Tuning a minibinder against a Pseudoalteromonas GAF domain protein

The target is a GAF domain-containing protein from Pseudoalteromonas, possibly just one domain of it. Its binding site brings together helical stretches from near the two ends of the chain.

Target sequence: MGNITNLTIQLSKPTLSVSAKLKIICKAIKQLVPSADRVSLWAFTEQKSEIFCLMCLNEANEFEFGQILKKNQFTPYFDYILQNRILNAGDARTHTVTQCFTDSYFEPLNIHSLLDLIFHYDFVPTGVICCEHTEQAIEWQESDITALQRIASLTTLFFAKDIAEIGLSQSELTAALNQP

The starting minibinder, 69 residues long: NKEKEIKIIQSIQILIALLKLIELALSDLKRYIEEGKENSEEFKEIKKELKDNIKEFNKIKKELKKELQ

Structure prediction before any mutation:
């Protein structure tokens, strides 16, 4: 039974908190995208002027959440992800869409490559699945993109509605994410 | 009872997700053929994914059918 099939079964369990679902998804991404040193899921908040980190499995295999990235600081990136479904930035520090992250986001975290897949609910951009590679720029493989497309579809089916309907305030998201 | 209703809803949700994964796999296989990539390792992996998802779909479908009787 393949990893995606197993993920579908895990996510269907009725007793899983939002936090538990997000952790399961982050682990699945890291297994299916071996070049992803960091994996994260983000929600659009504040009328799509921000993205809020719902969950991140970092390079130390620790879970984090709550980071905010703002459109007024990263405008070319936001303009792109509000209009496109995939962002493949092998050399993210020079890519025209992602180079705006270099000084304040990529350098402190040693990030060089980014692969984003934007998922929607009811035809509206709702969130981002993000893979990042540290230390050096790499080329994302076709299998990486395929895996993210599968995971984005499962994310939409299982909990994008929940994310879209929580009210999307930072305090409400933080409270939901602190549930075990 | 309520517990049986939860199991039925769960099974339906799994079947819907598997149908979406089957659709995506078929769409990718078609695209690979159109691009001349049918000998690639990615194509073989997607074929295996499709087979696994269909097998699981049939399993859950049988279980749901019993629950609805």
């Amino acid at each position: 039974m393949g990893n995606i099939t197993n993920l579908t079964i895990q996510l269907s369990k009725p007793t899983l908190s939002v936090s538990a679902k997000l952790k399961i998804i982050c682990k699945a991404i890291k297994q299916l995208v071996p070049s992803a040193d960091r994996v994260s899921l983000w929600a659009f908040t504040e009328q799509k002027s921000e993205i809020f980190c719902l969950m991140c499995l970092n390079e130390a295999n620790e879970f984090e959440f709550g980071q905010i990235l703002k459109k007024n600081q990263f405008t070319p990136y936001f303009d792109y992800i509000l209009q496109n479904r995939i962002l493949n930035a092998g050399d993210a520090r020079t890519h025209t869409v992602t180079q705006c992250f270099t000084d304040s986001y990529f350098e402190p975290l040693n990030i060089h490559s980014l692969l984003d897949l934007i998922f929607h609910y009811d035809f509206v951009p709702t969130g981002v699945i993000c893979c990042e590679h540290t230390e050096q720029a790499i080329e994302w493989q076709e299998s990486d993109i395929t895996a993210l497309q599968r995971i984005a579809s499962l994310t939409t089916l299982f909990f994008a509605k929940d994310i879209a309907e929580i009210g999307l305030s930072q305090s409400e998201l933080t409270a939901a994410l602190n549930q075990p | 009872n309520k517990e049986k209703e939860i199991k039925i809803i769960q099974s339906i949700q799994i079947l819907i997700a598997l149908l979406k994964l089957i659709e995506l796999a078929l769409s990718d296989l078609k695209r690979y053929i159109e691009e001349g990539k049918e000998n690639s390792e990615e194509f073989k992996e997607i074929k295996k994914e499709l087979k696994d998802n269909i097998k699981e779909f049939n399993k859950i479908k049988k279980e749901l059918k019993k629950e609805l009787q």

The site offers hydrophobic side chains (target I4, I9, L154, L157 and F158), small polar ones (T5, S12, T146 and S153) and the charges of E142 and R150. The binder lays two helices against it. All structures and outcomes here are computed, not measured, and real binding may differ. Each variant mutates the baseline, the best binder design so far, and is compared with it.

Binder E34, in the first helix, has no stable contact with the target. What does E34A do?

Prediction: The variant ranks worse. A34 makes no stable contact either, but the salt bridge between binder R31 and target E142 disappears. The glutamate may help position R31, about a helical turn away.

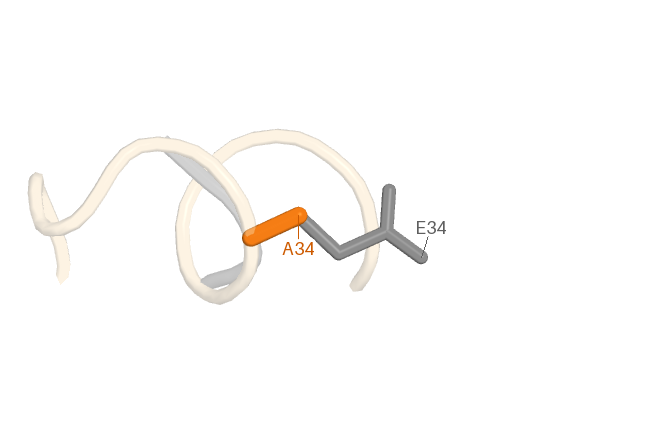
E34A, with the old side chain gray and the new one orange; target residues, blue in close-ups, are too distant to be drawn here. Throughout, dashed lines are the polar contacts of just the one model drawn; a bond that most other predictions lack is treated as absent in the text.

Binder K20, in the first helix, rests against target S153 and L157. How does a branched hydrophobic replacement, K20I, fare?

Prediction: It comes out behind. I20 only grazes target S153 and loses L157. In this setting, the longer, more flexible lysine probably reaches the surface more easily.

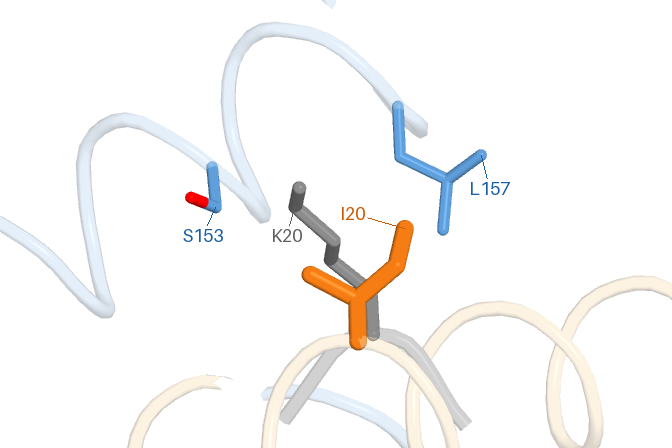
K20I beside target S153 and L157.

One turn along, binder L24 lies against target R150. What happens when L24E puts a negative charge there?

Prediction: The modelled interface improves, and L24E enters the baseline. E24 still lies against target R150, now forming a salt bridge with it and a hydrogen bond to target S153. Glutamate probably suits this spot because its carbon stem preserves the packing while its carboxylate finds polar partners.

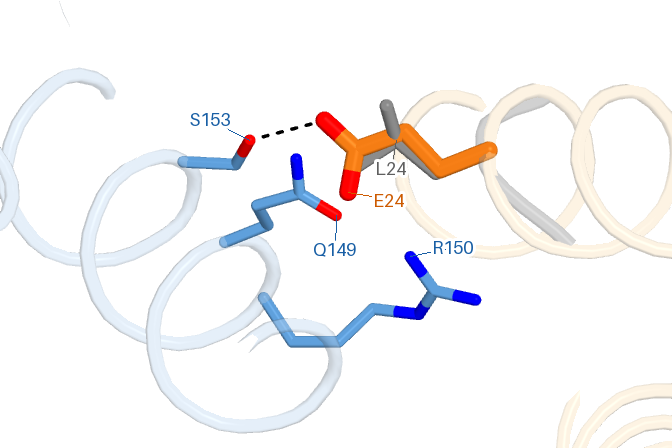
L24E with target Q149, R150 and S153.

Binder Q13 contacts target F158, and binder E56, in the second helix, contacts target T5 and I9. What if Q13S and E56Y are combined with K20V and E24L, which alter the residues facing target R150, S153 and L157?

Prediction: The combination is inferior by the score. Binder S13 and V20 make only faint contact, L24 loses the salt bridge and hydrogen bond, and Y56 keeps target T5 but not I9. Binder I16 gains a contact with target L157. Undoing L24E probably explains part of the decline.

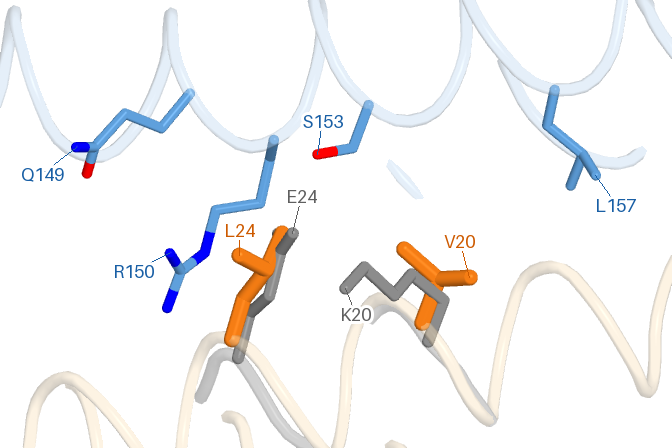
E24L and K20V with target Q149, R150, S153 and L157.

Binder L21 nestles among target I4, R150 and L154, while binder D52 hydrogen-bonds to the backbone of target G2. How do L21M and D52E fare alongside K20D and E24D, which shorten the side chains that meet target S153?

Prediction: The variant ranks far worse, and the binder cannot be placed with confidence. Even conservative swaps alter reach and shape, and aspartate at binder position 20 also reverses a charge, but no single cause can be separated out.

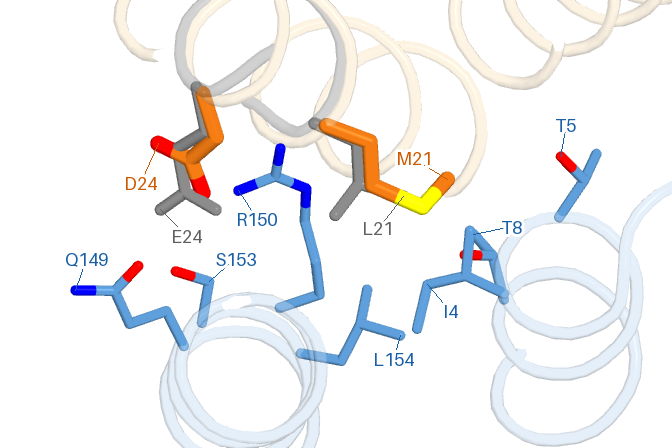
L21M and E24D with target I4, T5, T8, Q149, R150, S153 and L154.

What about L21K alone, replacing the leucine that sits against target I4, R150 and L154?

Prediction: This mutation is predicted to be severely damaging, leaving no reliable bound arrangement. A likely reason is that lysine brings a charge into a largely hydrophobic spot, next to the like charge of target R150.

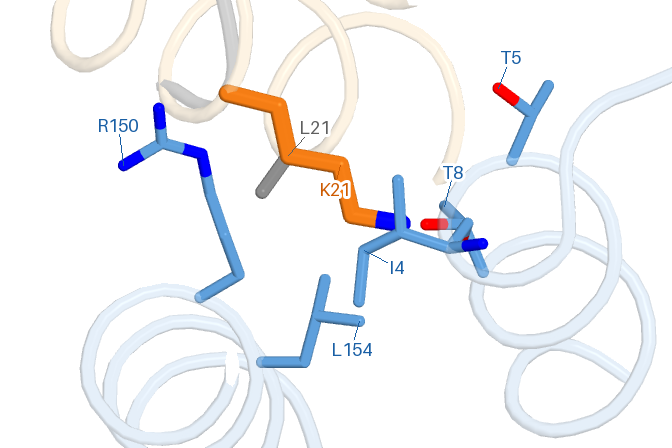
L21K among target I4, T5, T8, R150 and L154.

Binder Q13 meets target F158, binder L18 brushes target T5, and binder K20 and E24 together cover target R150, S153 and L157. What follows from Q13K, L18Y, K20E and E24G?

Prediction: The variant falls far behind, with its position on the target uncertain. Glycine removes the carboxylate that pairs with target R150 and tends to destabilize helices, so it is a plausible contributor.

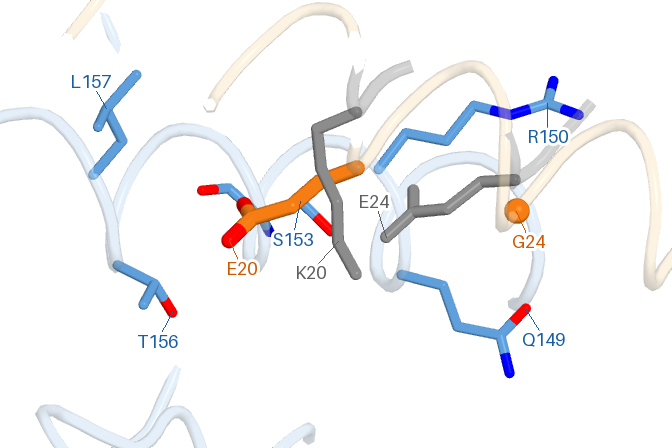
E24G and K20E with target Q149, R150, S153, T156 and L157.

Binder I14 leans on target S12, and binder I46 just reaches target R150. What happens with I14F and I46M, plus E24L and D52Q at the residues that bond to target R150, S153 and G2?

Prediction: This set ranks far worse and yields no trustworthy complex. The phenylalanine may crowd the surface while the E24 salt bridge is lost, though neither effect is isolated here.

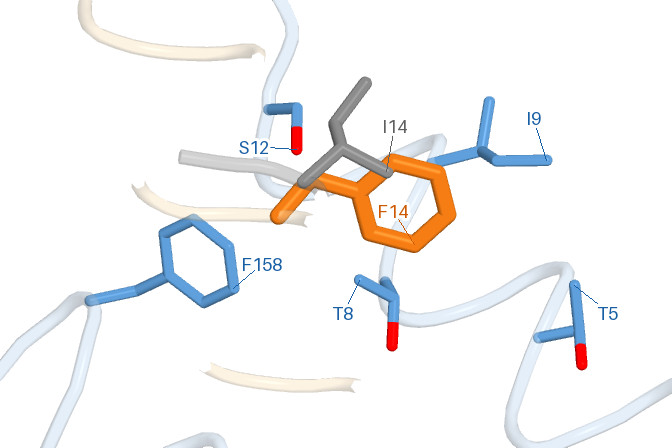
I14F with target T5, T8, I9, S12 and F158.

Binder Q10 hydrogen-bonds to target S12, binder E24 and D28 pair with target R150, and binder R31 pairs with target E142. How does the design respond to Q10Y, E24Y, D28S and R31K?

Prediction: It is greatly inferior by the score, with no dependable placement. Stripping acidic partners from target R150 is a likely part of the cause.

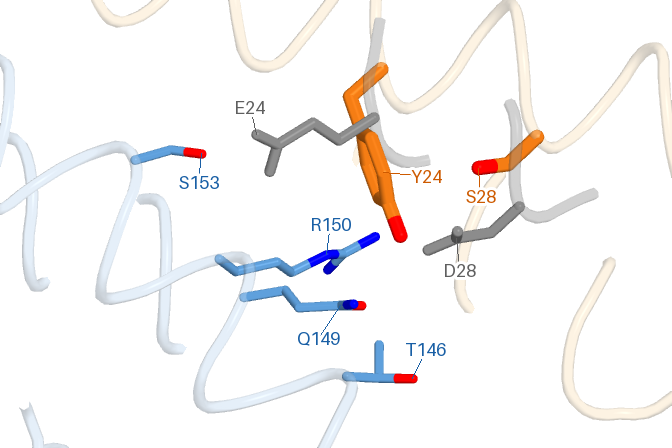
E24Y and D28S with target T146, Q149, R150 and S153.

Binder E56 lies on target T5 and I9 without forming a salt bridge. What does the uncharged replacement E56M do?

Prediction: It is tolerated, ranking about the same, so the baseline keeps E56. Methionine holds the same contacts, and binder I14 picks up target I9. This suggests that the charge at position 56 matters little when a long side chain remains.

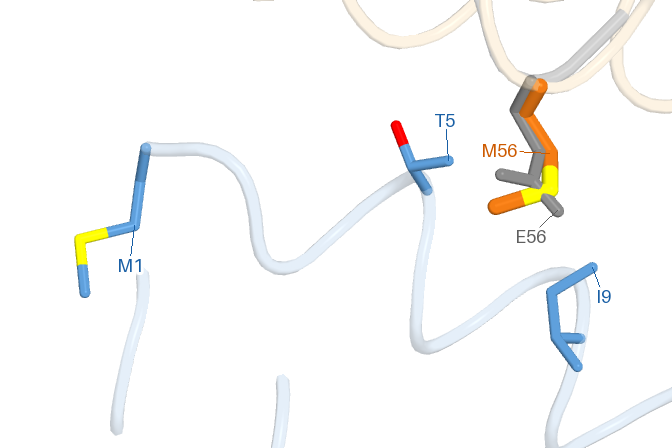
E56M with target M1, T5 and I9.

Binder L21 and E49 both touch target I4 and R150, with E49 forming a salt bridge to the arginine. What comes of L21W and E49K, together with I46V at the fringe of target R150 and E56R over target T5 and I9?

Prediction: The variant comes out far behind, and its docking is unresolved. Tryptophan may be too bulky for the leucine's place, and binder K49 may repel target R150.

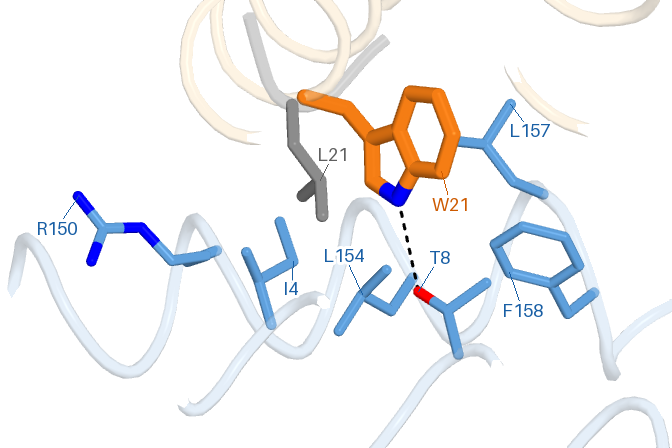
L21W with target I4, T8, R150, L154, L157 and F158.

Binder N53, in the second helix, hydrogen-bonds to target T5. How does N53M compare?

Prediction: It ranks better and joins E24 in the baseline. Yet M53 only skims target I4 and T5, the hydrogen bond is gone, and binder K20 loses its packing against target S153. The contacts do not explain this gain.

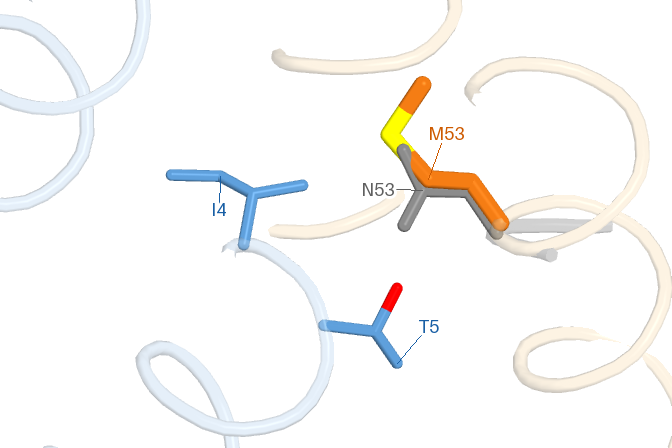
N53M beside target I4 and T5.

In this baseline, binder L21 sits against target R150 and L154. What is the effect of L21Q, which is polar but uncharged?

Prediction: The variant ranks far worse, without a reliable bound structure. Since lysine and glutamine each do such harm alone, the position appears to need hydrophobic character, beyond simply avoiding a positive charge.

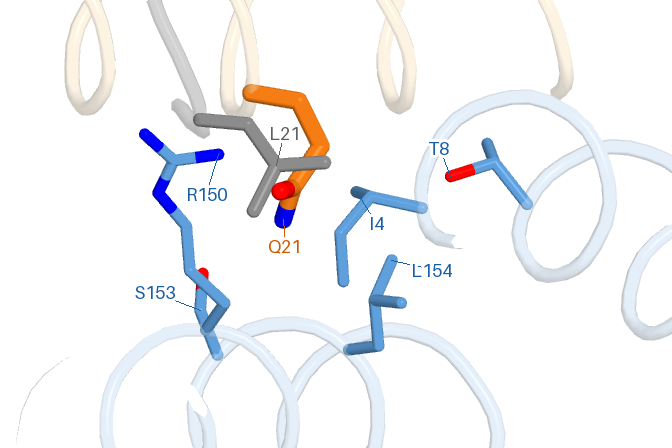
L21Q with target I4, T8, R150, S153 and L154.

Binder E24 and D28 form salt bridges with target R150. Binder D52 now lightly touches target M1, G2 and T5, and binder E56 covers target T5 and I9. Where do E24A, D28N, D52E and E56D leave the design?

Prediction: Far behind the baseline, with no convincing placement. Neutralizing binder positions 24 and 28 may again deprive target R150 of partners, although the changes of length in the second helix could also count.

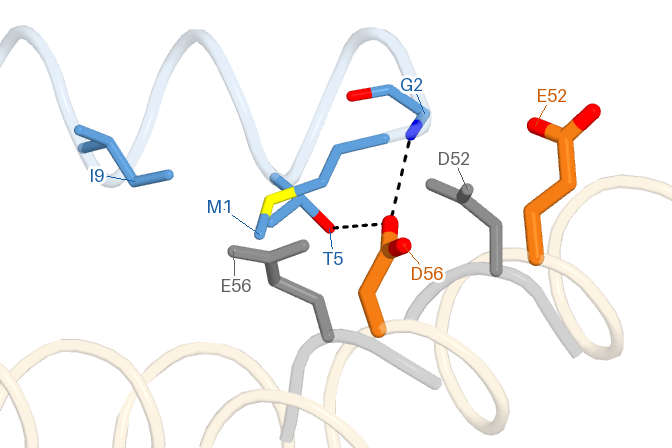
E56D and D52E with target M1, G2, T5 and I9.

Binder Q10 hydrogen-bonds to target S12, and binder A25 grazes target R150, near the salt bridges from binder E24 and D28. What do Q10M, E24I, A25P and D28S do together?

Prediction: They are predicted to be highly damaging, and the complex is left uncertain. The new side chains cannot make those salt bridges, and proline may distort the helix close to the interface.

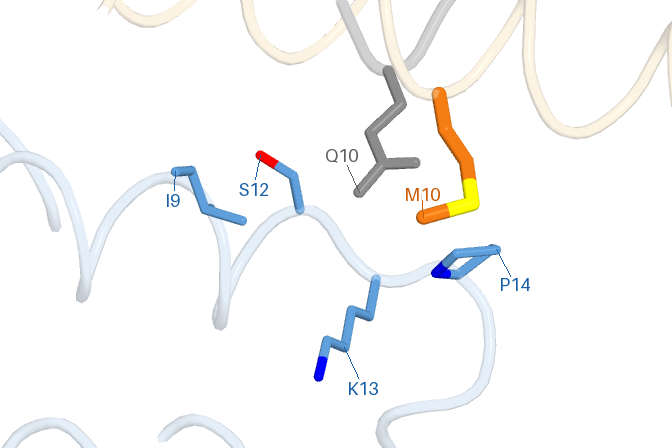
Q10M with target I9, S12, K13 and P14.

Binder M53 makes only light contact with target I4 and T5. What happens when M53F puts an aromatic ring there?

Prediction: The modelled interface improves, and F53 is carried forward. The ring settles against target I4 and R150, and binder K20 regains target S153. A broad, rigid side chain probably fills this space better than methionine does.

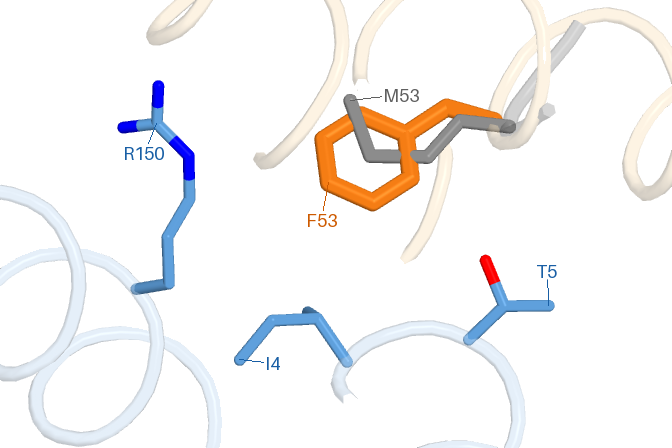
M53F with target I4, T5 and R150.

Binder I14 rests on target S12. How does the longer, charged side chain of I14R fare?

Prediction: It ranks worse. R14 contacts target I9 and S12 and hydrogen-bonds to the serine, but binder Q10 gives up target S12 for P14, and binder I6 loses target P14. Arginine seems to make its contacts at its neighbours' expense.

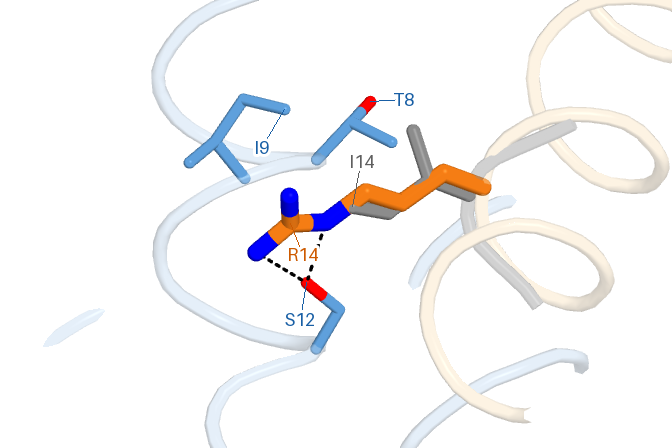
I14R with target T8, I9 and S12.

Binder Q13 now only brushes target S12 and F158, and binder K20 lies on target S153 and L157. Binder E23 has no stable target contact, while binder E42 just reaches target E142. What results from Q13K, K20I, E23P and E42N?

Prediction: The variant is superior by the score and becomes the baseline. Binder K13 lies against target F158, binder I20 against target L157, and binder P23 has no stable contact. Binder N42 meets target E142 and S143 and hydrogen-bonds to T146. Binder I16, E24 and I46 also gain packing against target L157, R150 and T146, respectively. E42N may relieve repulsion from target E142, but the credit belongs to the whole set, which includes K20I, a mutation that ranks worse alone in the starting design.

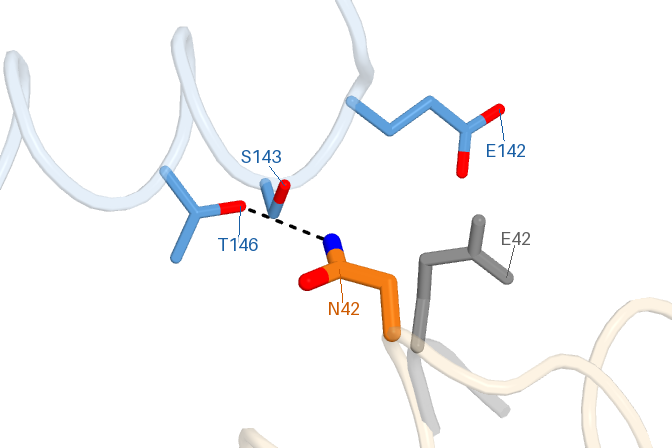
E42N with target E142, S143 and T146.

That variant is the best overall and ranks far better than the start, with a confidently predicted interface. Relative to the starting binder, it carries Q13K, K20I, E23P, L24E, E42N and N53F.

Final sequence: NKEKEIKIIQSIKILIALLILIPEALSDLKRYIEEGKENSENFKEIKKELKDFIKEFNKIKKELKKELQ

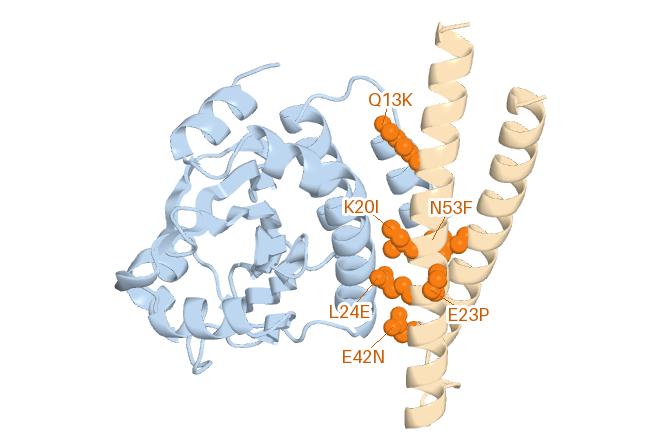
The final complex, with the target pale blue, the binder pale orange and side chains that differ from the start as orange spheres.

The predictions favor a binder organized around target R150 and the hydrophobic surface beside it. Acidic binder residues E24, D28 and E49 pair with that arginine, and E24 also hydrogen-bonds to target S153. Leucine at binder position 21 covers target I4, R150 and L154, with phenylalanine at position 53 packing alongside. Positions 21, 24 and 53 have support from single mutations, whereas the case for D28 and E49 rests on contacts and combined changes.

Around this centre, the favored design places binder Q10 and I14 on target S12, binder K13 and A17 on target F158, and binder I16 and I20 on target L157. A neutral polar residue at binder position 42 reaches target T146, and position 56 accepts either glutamate or methionine.

The predictions disfavor polar or charged residues at binder position 21, arginine at 14, alanine at 34, and combinations that remove the acidic partners of target R150. They also suggest judging a mutation by its surroundings, since a new hydrogen bond may be worth less than the neighbouring contacts it displaces.